Student: This site on a ferredoxin from Verrucomicrobiota mixes acidic side chains with nonpolar ones and stretches of exposed backbone. How can a nanobody cover the nonpolar parts while satisfying the polar groups beside them?

The target sequence: MGLIFGDSNTNINGLNINFMADIANRYPENVTGKFYVDNQCIDCDLCRETAPDNFTRNDDGGYSYVYKQPTTPDEEARCKEAMEGCPVEAIGNNGP

The starting nanobody: QVQLQESGGGLVQPGGSLRLSCAASGDISKFYYEGWYRQSPGKQRELVATILRNGRTFHVYSVKGRFTISRENAKNAWYLQMNSLKPEDTGVYYCHALISFSRSSWGQGTQVTVSS

Modelled complex:
Amino acid sequence: MGLIFGDSNTNINGLNINFMADIANRYPENVTGKFYVDNQCIDCDLCRETAPDNFTRNDDGGYSYVYKQPTTPDEEARCKEAMEGCPVEAIGNNGP
Amino acid sequence: QVQLQESGGGLVQPGGSLRLSCAASGDISKFYYEGWYRQSPGKQRELVATILRNGRTFHVYSVKGRFTISRENAKNAWYLQMNSLKPEDTGVYYCHALISFSRSSWGQGTQVTVSS
């Protein structure tokens, strides 16, 4: 997962990479685990409404982050829904 | 099921303007967000702009300052005002809405062509 901007200015696959969450750009407040929010977040309220047990807002920074990884099948499903609904694809599931 | 219909595409010279409209068949006031995407020749579909339920907007860098998304809840419609158009803005523009957390809808697309 290298730096995308410098390598992909003319690559069609680079546009796809720019639309995916990048673990290297995740916010520091994300707790360890597969779900995370990266710095593409535009502070919409969707993920916090979809999975309120797992996502919260950094009020100072104006972005979302994962404060609790899902521990039940229902929480897992809601985190996946939050990830799929993000308009800027700022939520990933390939975290440590 | 909410249906979306785009209008306002066409052929325009560089530097010109167009206004795209998206009409929804239902009440948009409770949608999570509405947006515009585009697909240029030979490329994959990309986000252009989105407007959130709370009224905040986001525009991608390539259109910031030139395009403006807006919404009229009373008309169940949202718009993309496109100014200072460039040939690289050519493509099919789709309106999109996330209606609820598992349900979205896409329009059929409207062609925008910017050429002399």

Tutor: We can examine that through substitutions, each made on the best design so far, called the template. All structures and outcomes here come from computation, and none is measured. Residues are numbered sequentially along each chain, without an antibody numbering scheme.

Student: The first design changes leucine 98 to tyrosine in CDR3, where the leucine rests against the target's Gly85. What happens?

Tutor: Predicted binding is improved, and this becomes the template. Tyr98 keeps the Gly85 contact and also reaches the target's Leu46, so the longer side chain probably covers more nonpolar surface.

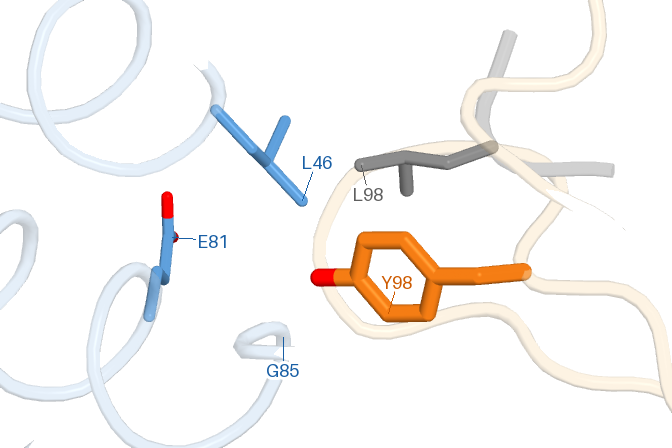
Leucine 98 to tyrosine near the target's Leu46, Glu81 and Gly85, with the old side chain gray, the new one orange and target residues blue. Here and below, any dashes link polar atoms that lie close in one sampled model; the text goes by what most predictions agree on, which may be fewer bonds.

Student: Next come tyrosine 33 to lysine, tyrosine 98 to histidine and serine 102 to arginine. On the target, Tyr33 of CDR1 contacts Leu46, Gly85 and Pro87 and hydrogen-bonds to the Gly85 backbone. Tyr98 meets Leu46 and Gly85, while Ser102 grazes Glu81 and Glu84.

Tutor: Predicted affinity decreases sharply, and no reliable binding arrangement emerges. Losing two tyrosines may remove much of the packing, but the three substitutions cannot be judged separately.

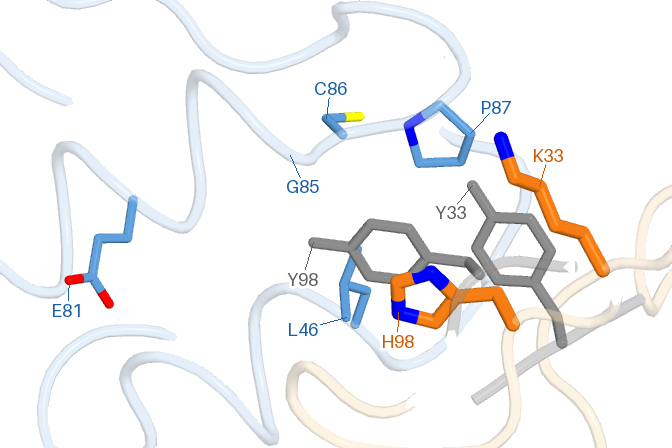
Tyrosine 33 to lysine and tyrosine 98 to histidine, with the target's Leu46, Glu81, Gly85 and Pro87.

Student: What about tyrosine 33 to methionine alone, at that same contact with the target's Leu46, Gly85 and Pro87?

Tutor: Predicted binding is much weaker, and the nanobody cannot be placed with confidence. Methionine is nonpolar but has neither a ring nor a hydroxyl, which suggests that nonpolar bulk is not enough here.

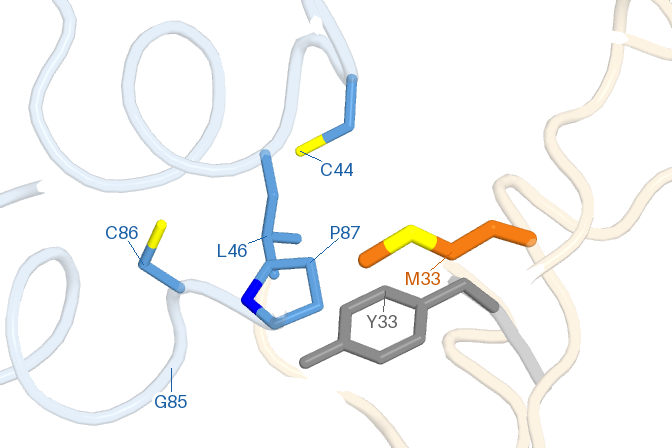
Tyrosine 33 to methionine, with the target's Cys44, Leu46, Gly85 and Pro87.

Student: Suppose we combine arginine 56 to asparagine, phenylalanine 58 to isoleucine and phenylalanine 101 to tyrosine. In CDR2, Arg56 hydrogen-bonds to the backbone of the target's Ile42 and Asp43, and Phe58 lies against Ile42 and Val88. Phe101 of CDR3 contacts the target's Thr50 and Glu81.

Tutor: Predicted binding is reduced. The nanobody shifts, and Asn56 has no lasting contact. Ile58 meets the target's Ile42 and Cys44, while Tyr101 keeps only Glu81. Asparagine may be too short to reach the backbone, though any of the three could contribute.

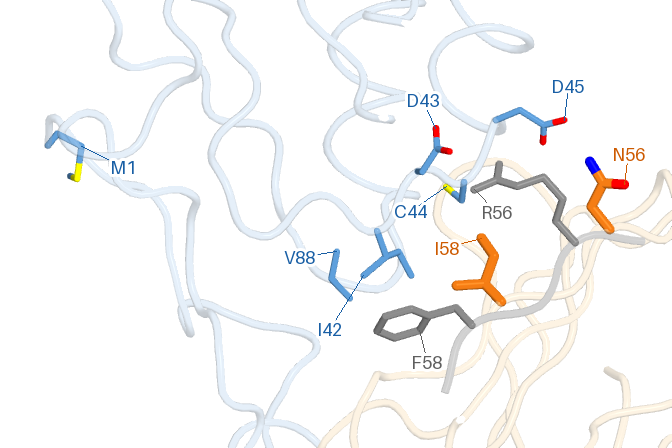
Phenylalanine 58 to isoleucine and arginine 56 to asparagine, with the target's Ile42, Asp43, Cys44 and Val88.

Student: And phenylalanine 58 to methionine by itself, replacing the ring against the target's Ile42 and Val88?

Tutor: Predicted affinity decreases. In a shifted pose, Met58 contacts the target's Ile42, Asp43 and Cys44 but leaves Val88. The binder's Arg56 trades its Ile42 backbone bond for a salt bridge to Asp43, and its Tyr37 bonds to the Pro87 backbone. Methionine and isoleucine both miss Val88, so the ring may be better shaped to reach it.

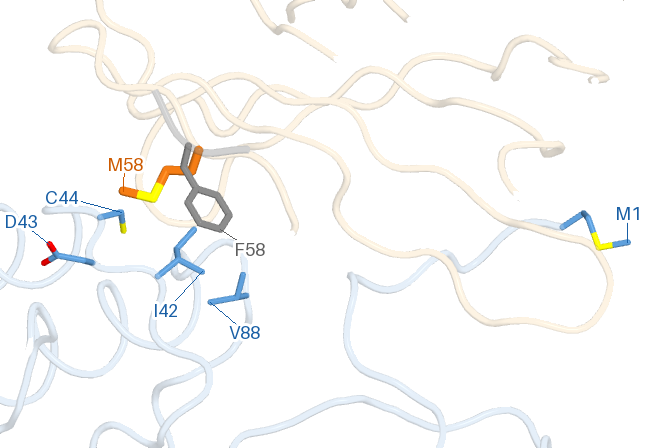
Phenylalanine 58 to methionine, with the target's Ile42, Asp43, Cys44 and Val88.

Student: How does phenylalanine 101 to valine fare? The ring sits against the target's Thr50 and Glu81.

Tutor: Predicted binding is stronger, so Val101 enters the template. The pose adjusts, and valine touches the same two residues. A compact side chain may fit more easily against these helices, but the contacts alone do not explain the gain.

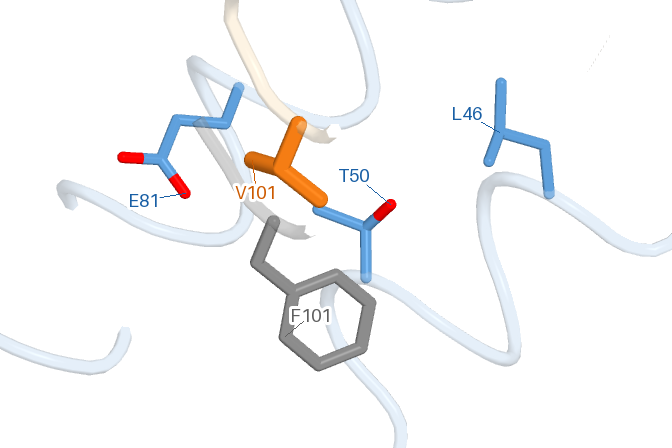
Phenylalanine 101 to valine, with the target's Leu46, Thr50 and Glu81.

Student: The binder has its own Thr50, in CDR2, which only brushes the target's Ile42 and Pro87. What does threonine 50 to glycine do?

Tutor: Predicted affinity decreases greatly, and the model finds no dependable pose. Such light contacts hardly account for that. Glycine might leave a cavity or loosen the strand supporting CDR2.

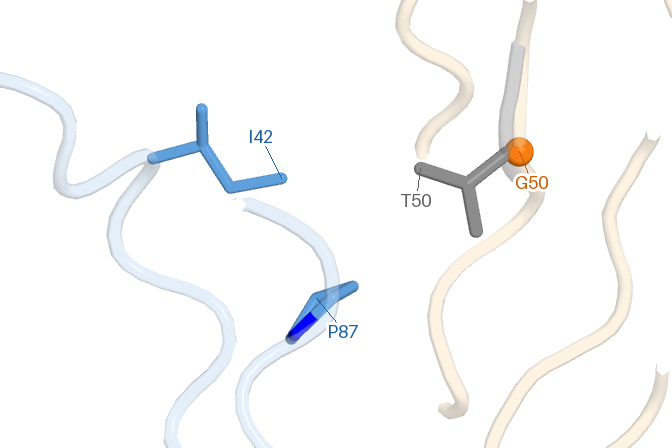
Threonine 50 to glycine, overlaid on the template's pose, with the target's Ile42 and Pro87.

Student: And threonine 50 to isoleucine, at the same light contact with the target's Ile42 and Pro87?

Tutor: Predicted binding is weaker. Ile50 presses on both residues, but the nanobody moves. Although its Tyr37 gains a bond to the target's Pro87 backbone, Tyr33 loses packing on Gly85, Arg56 its Ile42 bond and Phe58 its Val88 contact. Threonine seems about the right size, with isoleucine displacing its neighbours.

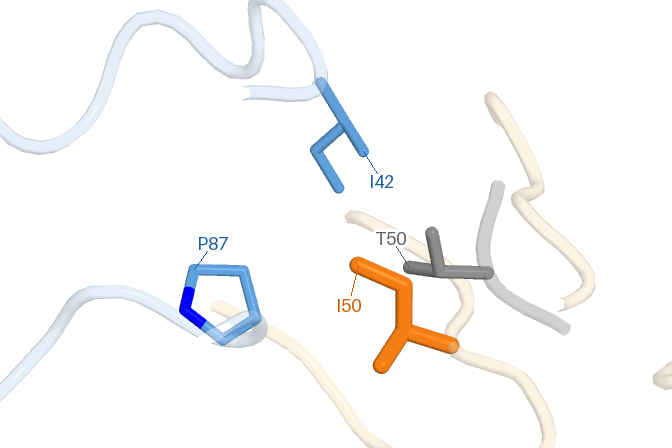
Threonine 50 to isoleucine, with the target's Ile42 and Pro87.

Student: Consider tyrosine 33 to valine, arginine 53 to tyrosine and arginine 56 to lysine. On the target, Tyr33 covers Leu46, Gly85 and Pro87, Arg53 forms a salt bridge with Glu49, and Arg56 bonds to the Ile42 and Asp43 backbone.

Tutor: Predicted binding is greatly reduced, with no trustworthy placement. Given the methionine result, losing Tyr33 could be enough, so this says little about either arginine.

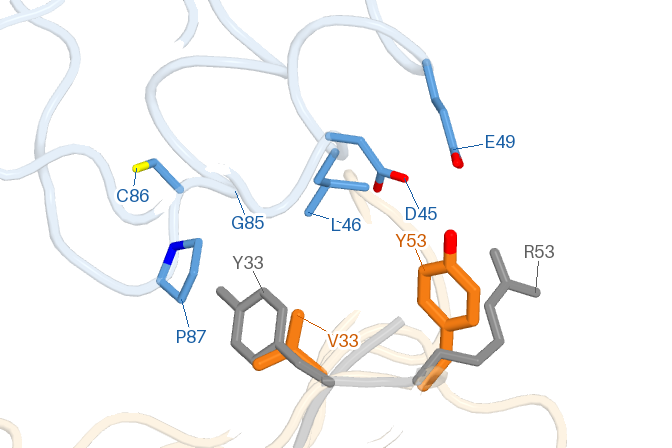
Tyrosine 33 to valine and arginine 53 to tyrosine, overlaid on the template's pose, with the target's Leu46, Glu49, Gly85 and Pro87.

Student: What about tyrosine 32 to arginine, tyrosine 33 to isoleucine and arginine 56 to serine? Tyr32 leans on the target's Leu46, and Tyr33 and Arg56 have the contacts just described.

Tutor: Predicted binding is far weaker. The nanobody adopts a different pose, where Ile33 touches the target's Cys44 and neither Arg32 nor Ser56 holds a contact. Removing two rings and the backbone bonds together probably undoes the original fit.

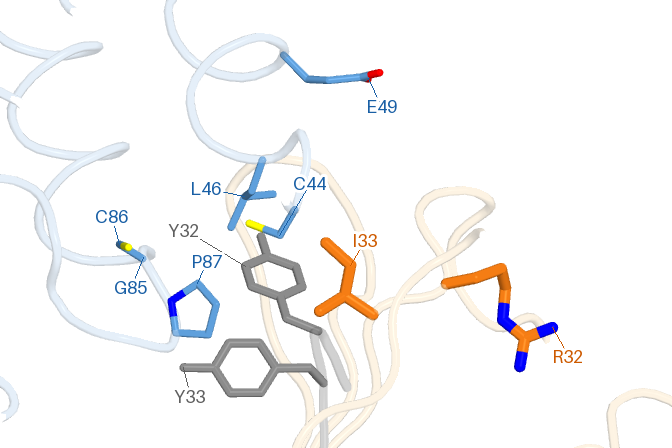
Tyrosine 33 to isoleucine and tyrosine 32 to arginine, with the target's Cys44, Leu46, Glu49, Gly85 and Pro87.

Student: Tyrosine 98 to phenylalanine removes just a hydroxyl from the ring against the target's Leu46 and Gly85. What follows?

Tutor: Predicted affinity decreases. Phe98 keeps both contacts and adds the target's Glu84, while the binder's Arg56 gains a salt bridge to Asp43. However, the pose shifts and Val101 leaves the target's Thr50. A polar tip may suit this acidic neighbourhood, although no hydrogen bond to the target is evident for Tyr98.

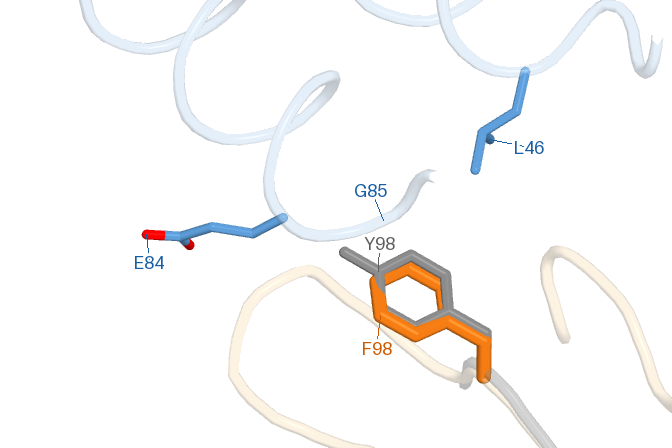
Tyrosine 98 to phenylalanine, with the old binder overlaid on the new pose, near the target's Leu46, Glu84 and Gly85.

Student: And tyrosine 98 to arginine, starting from those same contacts with the target's Leu46 and Gly85?

Tutor: Predicted affinity increases, and Arg98 is carried forward. It keeps only the Leu46 contact as the nanobody resettles. The binder's Tyr32 now touches and hydrogen-bonds to the target's Glu49, and Val101 reaches Leu46. Meanwhile Tyr33 loses packing on Leu46 and Gly85, and Arg56 its Asp43 backbone bond. A long side chain with a polar end again seems suitable, and positive charge may help even without a salt bridge.

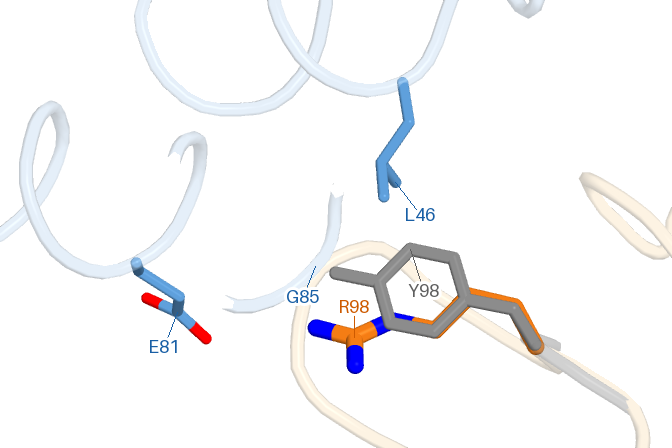
Tyrosine 98 to arginine, with the old binder overlaid on the new pose, near the target's Leu46, Glu81 and Gly85.

Student: Now take leucine 52 to alanine, arginine 53 to lysine and serine 102 to tyrosine. Leu52 contacts the target's Ile42 and Cys44, Arg53 forms salt bridges with Asp45 and Glu49, and Ser102 skims Glu81.

Tutor: Predicted binding is improved, and all three join the template. Ala52 keeps both contacts, Lys53 has no persistent partner, and Tyr102 hydrogen-bonds to the target's Glu81. With a shift in pose, the binder's Tyr32 gains Asp45, Tyr33 gains Cys44 and Thr50 gains Pro87, while Arg56 loses its Ile42 backbone bond and Phe58 its Ile42 contact. Alanine may allow a closer approach, but this design cannot apportion the credit.

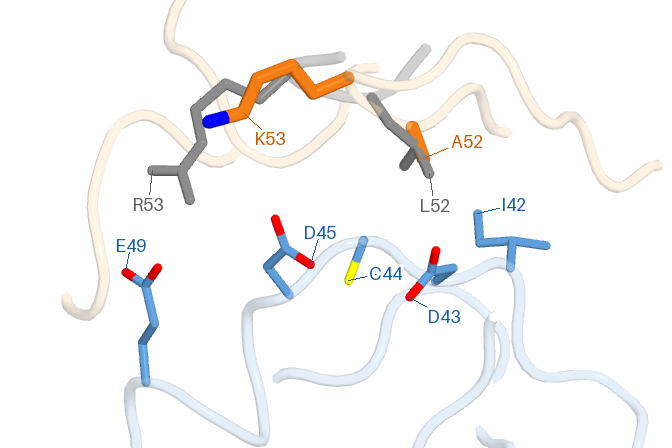
Leucine 52 to alanine and arginine 53 to lysine, with the target's Ile42, Cys44, Asp45 and Glu49.

Student: What does tyrosine 33 to serine do? The tyrosine now lies against the target's Cys44 and Pro87 and still bonds to the Gly85 backbone.

Tutor: Predicted binding is much reduced. The pose moves, and Ser33 retains only Pro87. A hydroxyl on so short a side chain apparently cannot replace tyrosine's reach and broad face.

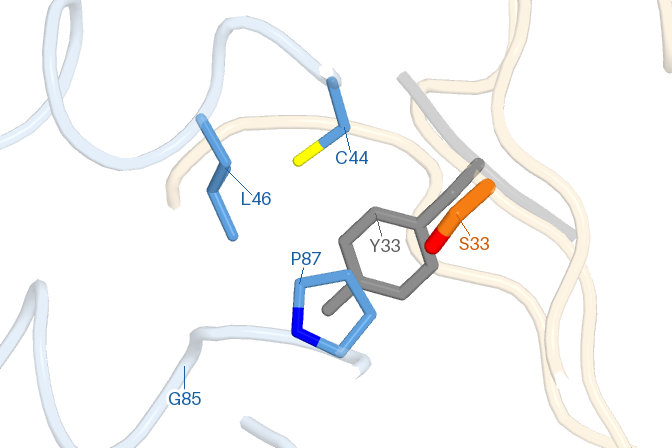
Tyrosine 33 to serine, with the target's Cys44, Leu46, Gly85 and Pro87.

Student: And tyrosine 32 to arginine alone? Tyr32 spans the target's Asp45, Leu46 and Glu49, with a hydrogen bond to Glu49.

Tutor: Predicted affinity decreases steeply, and no convincing complex forms in the model. Despite the neighbouring acids, positive charge seems a poor substitute for a rigid ring that both packs and hydrogen-bonds.

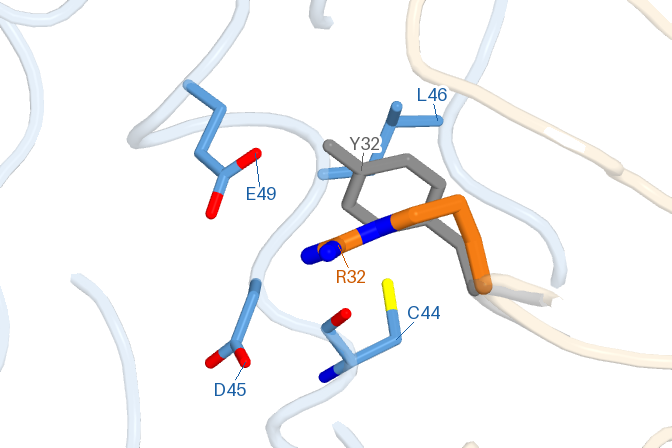
Tyrosine 32 to arginine, overlaid on the template's pose, with the target's Asp45, Leu46 and Glu49.

Student: Alanine 52 to leucine restores the original residue where alanine touches the target's Ile42 and Cys44. How does that fare?

Tutor: Predicted binding is far weaker. Leu52 touches the same pair, but the pose shifts. The binder's Arg56 and Phe58 regain their Ile42 interactions, and Arg98 forms a salt bridge with Glu81. Yet Tyr32 loses Asp45, Tyr33 loses Cys44 and Asn54 loses its bond to the Asp43 backbone. This isolates alanine's value in this template, probably because leucine holds the neighbouring residues away from the target.

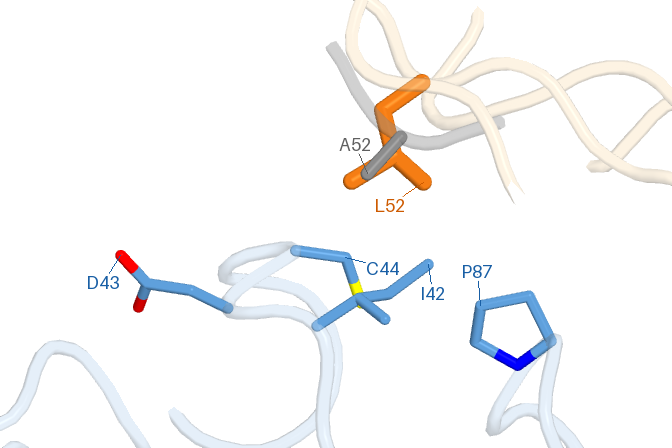
Alanine 52 to leucine, with the target's Ile42, Asp43, Cys44 and Pro87.

Student: What about threonine 57 to tryptophan, in CDR2, where threonine scarcely meets the target's Ile42?

Tutor: Predicted binding is essentially unchanged, so the template keeps threonine. Trp57 is just as marginal, though the binder's Phe58 picks up the target's Phe19. The added bulk probably lies outside the interface.

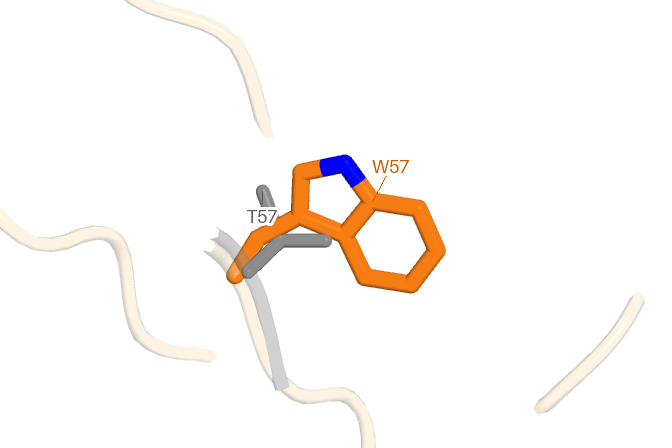
Threonine 57 to tryptophan, with no target residue close enough to be drawn.

Student: Which design is best overall?

Tutor: The one carrying Ala52, Lys53, Arg98, Val101 and Tyr102. Its predicted binding is far stronger than the starting nanobody's, and its interface is modelled with confidence.

Its sequence: QVQLQESGGGLVQPGGSLRLSCAASGDISKFYYEGWYRQSPGKQRELVATIAKNGRTFHVYSVKGRFTISRENAKNAWYLQMNSLKPEDTGVYYCHARISVYRSSWGQGTQVTVSS

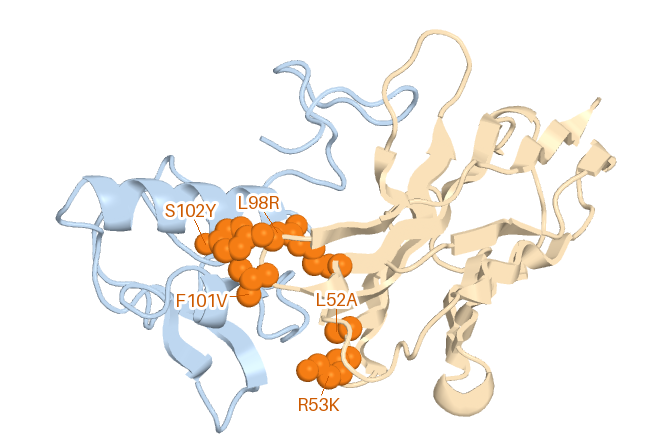
The whole final complex, with the target pale blue, the binder pale orange and side chains that differ from the start as orange spheres.

Student: So what does this target want from a binder?

Tutor: The predictions favor two tyrosines in CDR1. Tyr32 spans the target's Asp45, Leu46 and Glu49, while Tyr33 covers Cys44 and Pro87 and bonds to the Gly85 backbone.

In CDR2, they favor a small residue at 52 against the target's Ile42 and Cys44, threonine at 50 against Pro87, and phenylalanine at 58 against Val88. The binder's Asn54 bonds to Asp43, and Arg56 to the backbone of Cys41 and Gly62, although neither is tested alone.

In CDR3, they favor a long, polar-ended residue at 98 beside the target's Leu46 and a compact nonpolar one at 101 against Leu46 and Thr50. Tyr102 adds a bond to Glu81, whose separate value is unknown.

They argue against replacing either CDR1 tyrosine, putting glycine or isoleucine at the binder's position 50, or crowding position 52. Even on this acidic surface, an extra salt bridge is not predicted to make up for a poorer fit.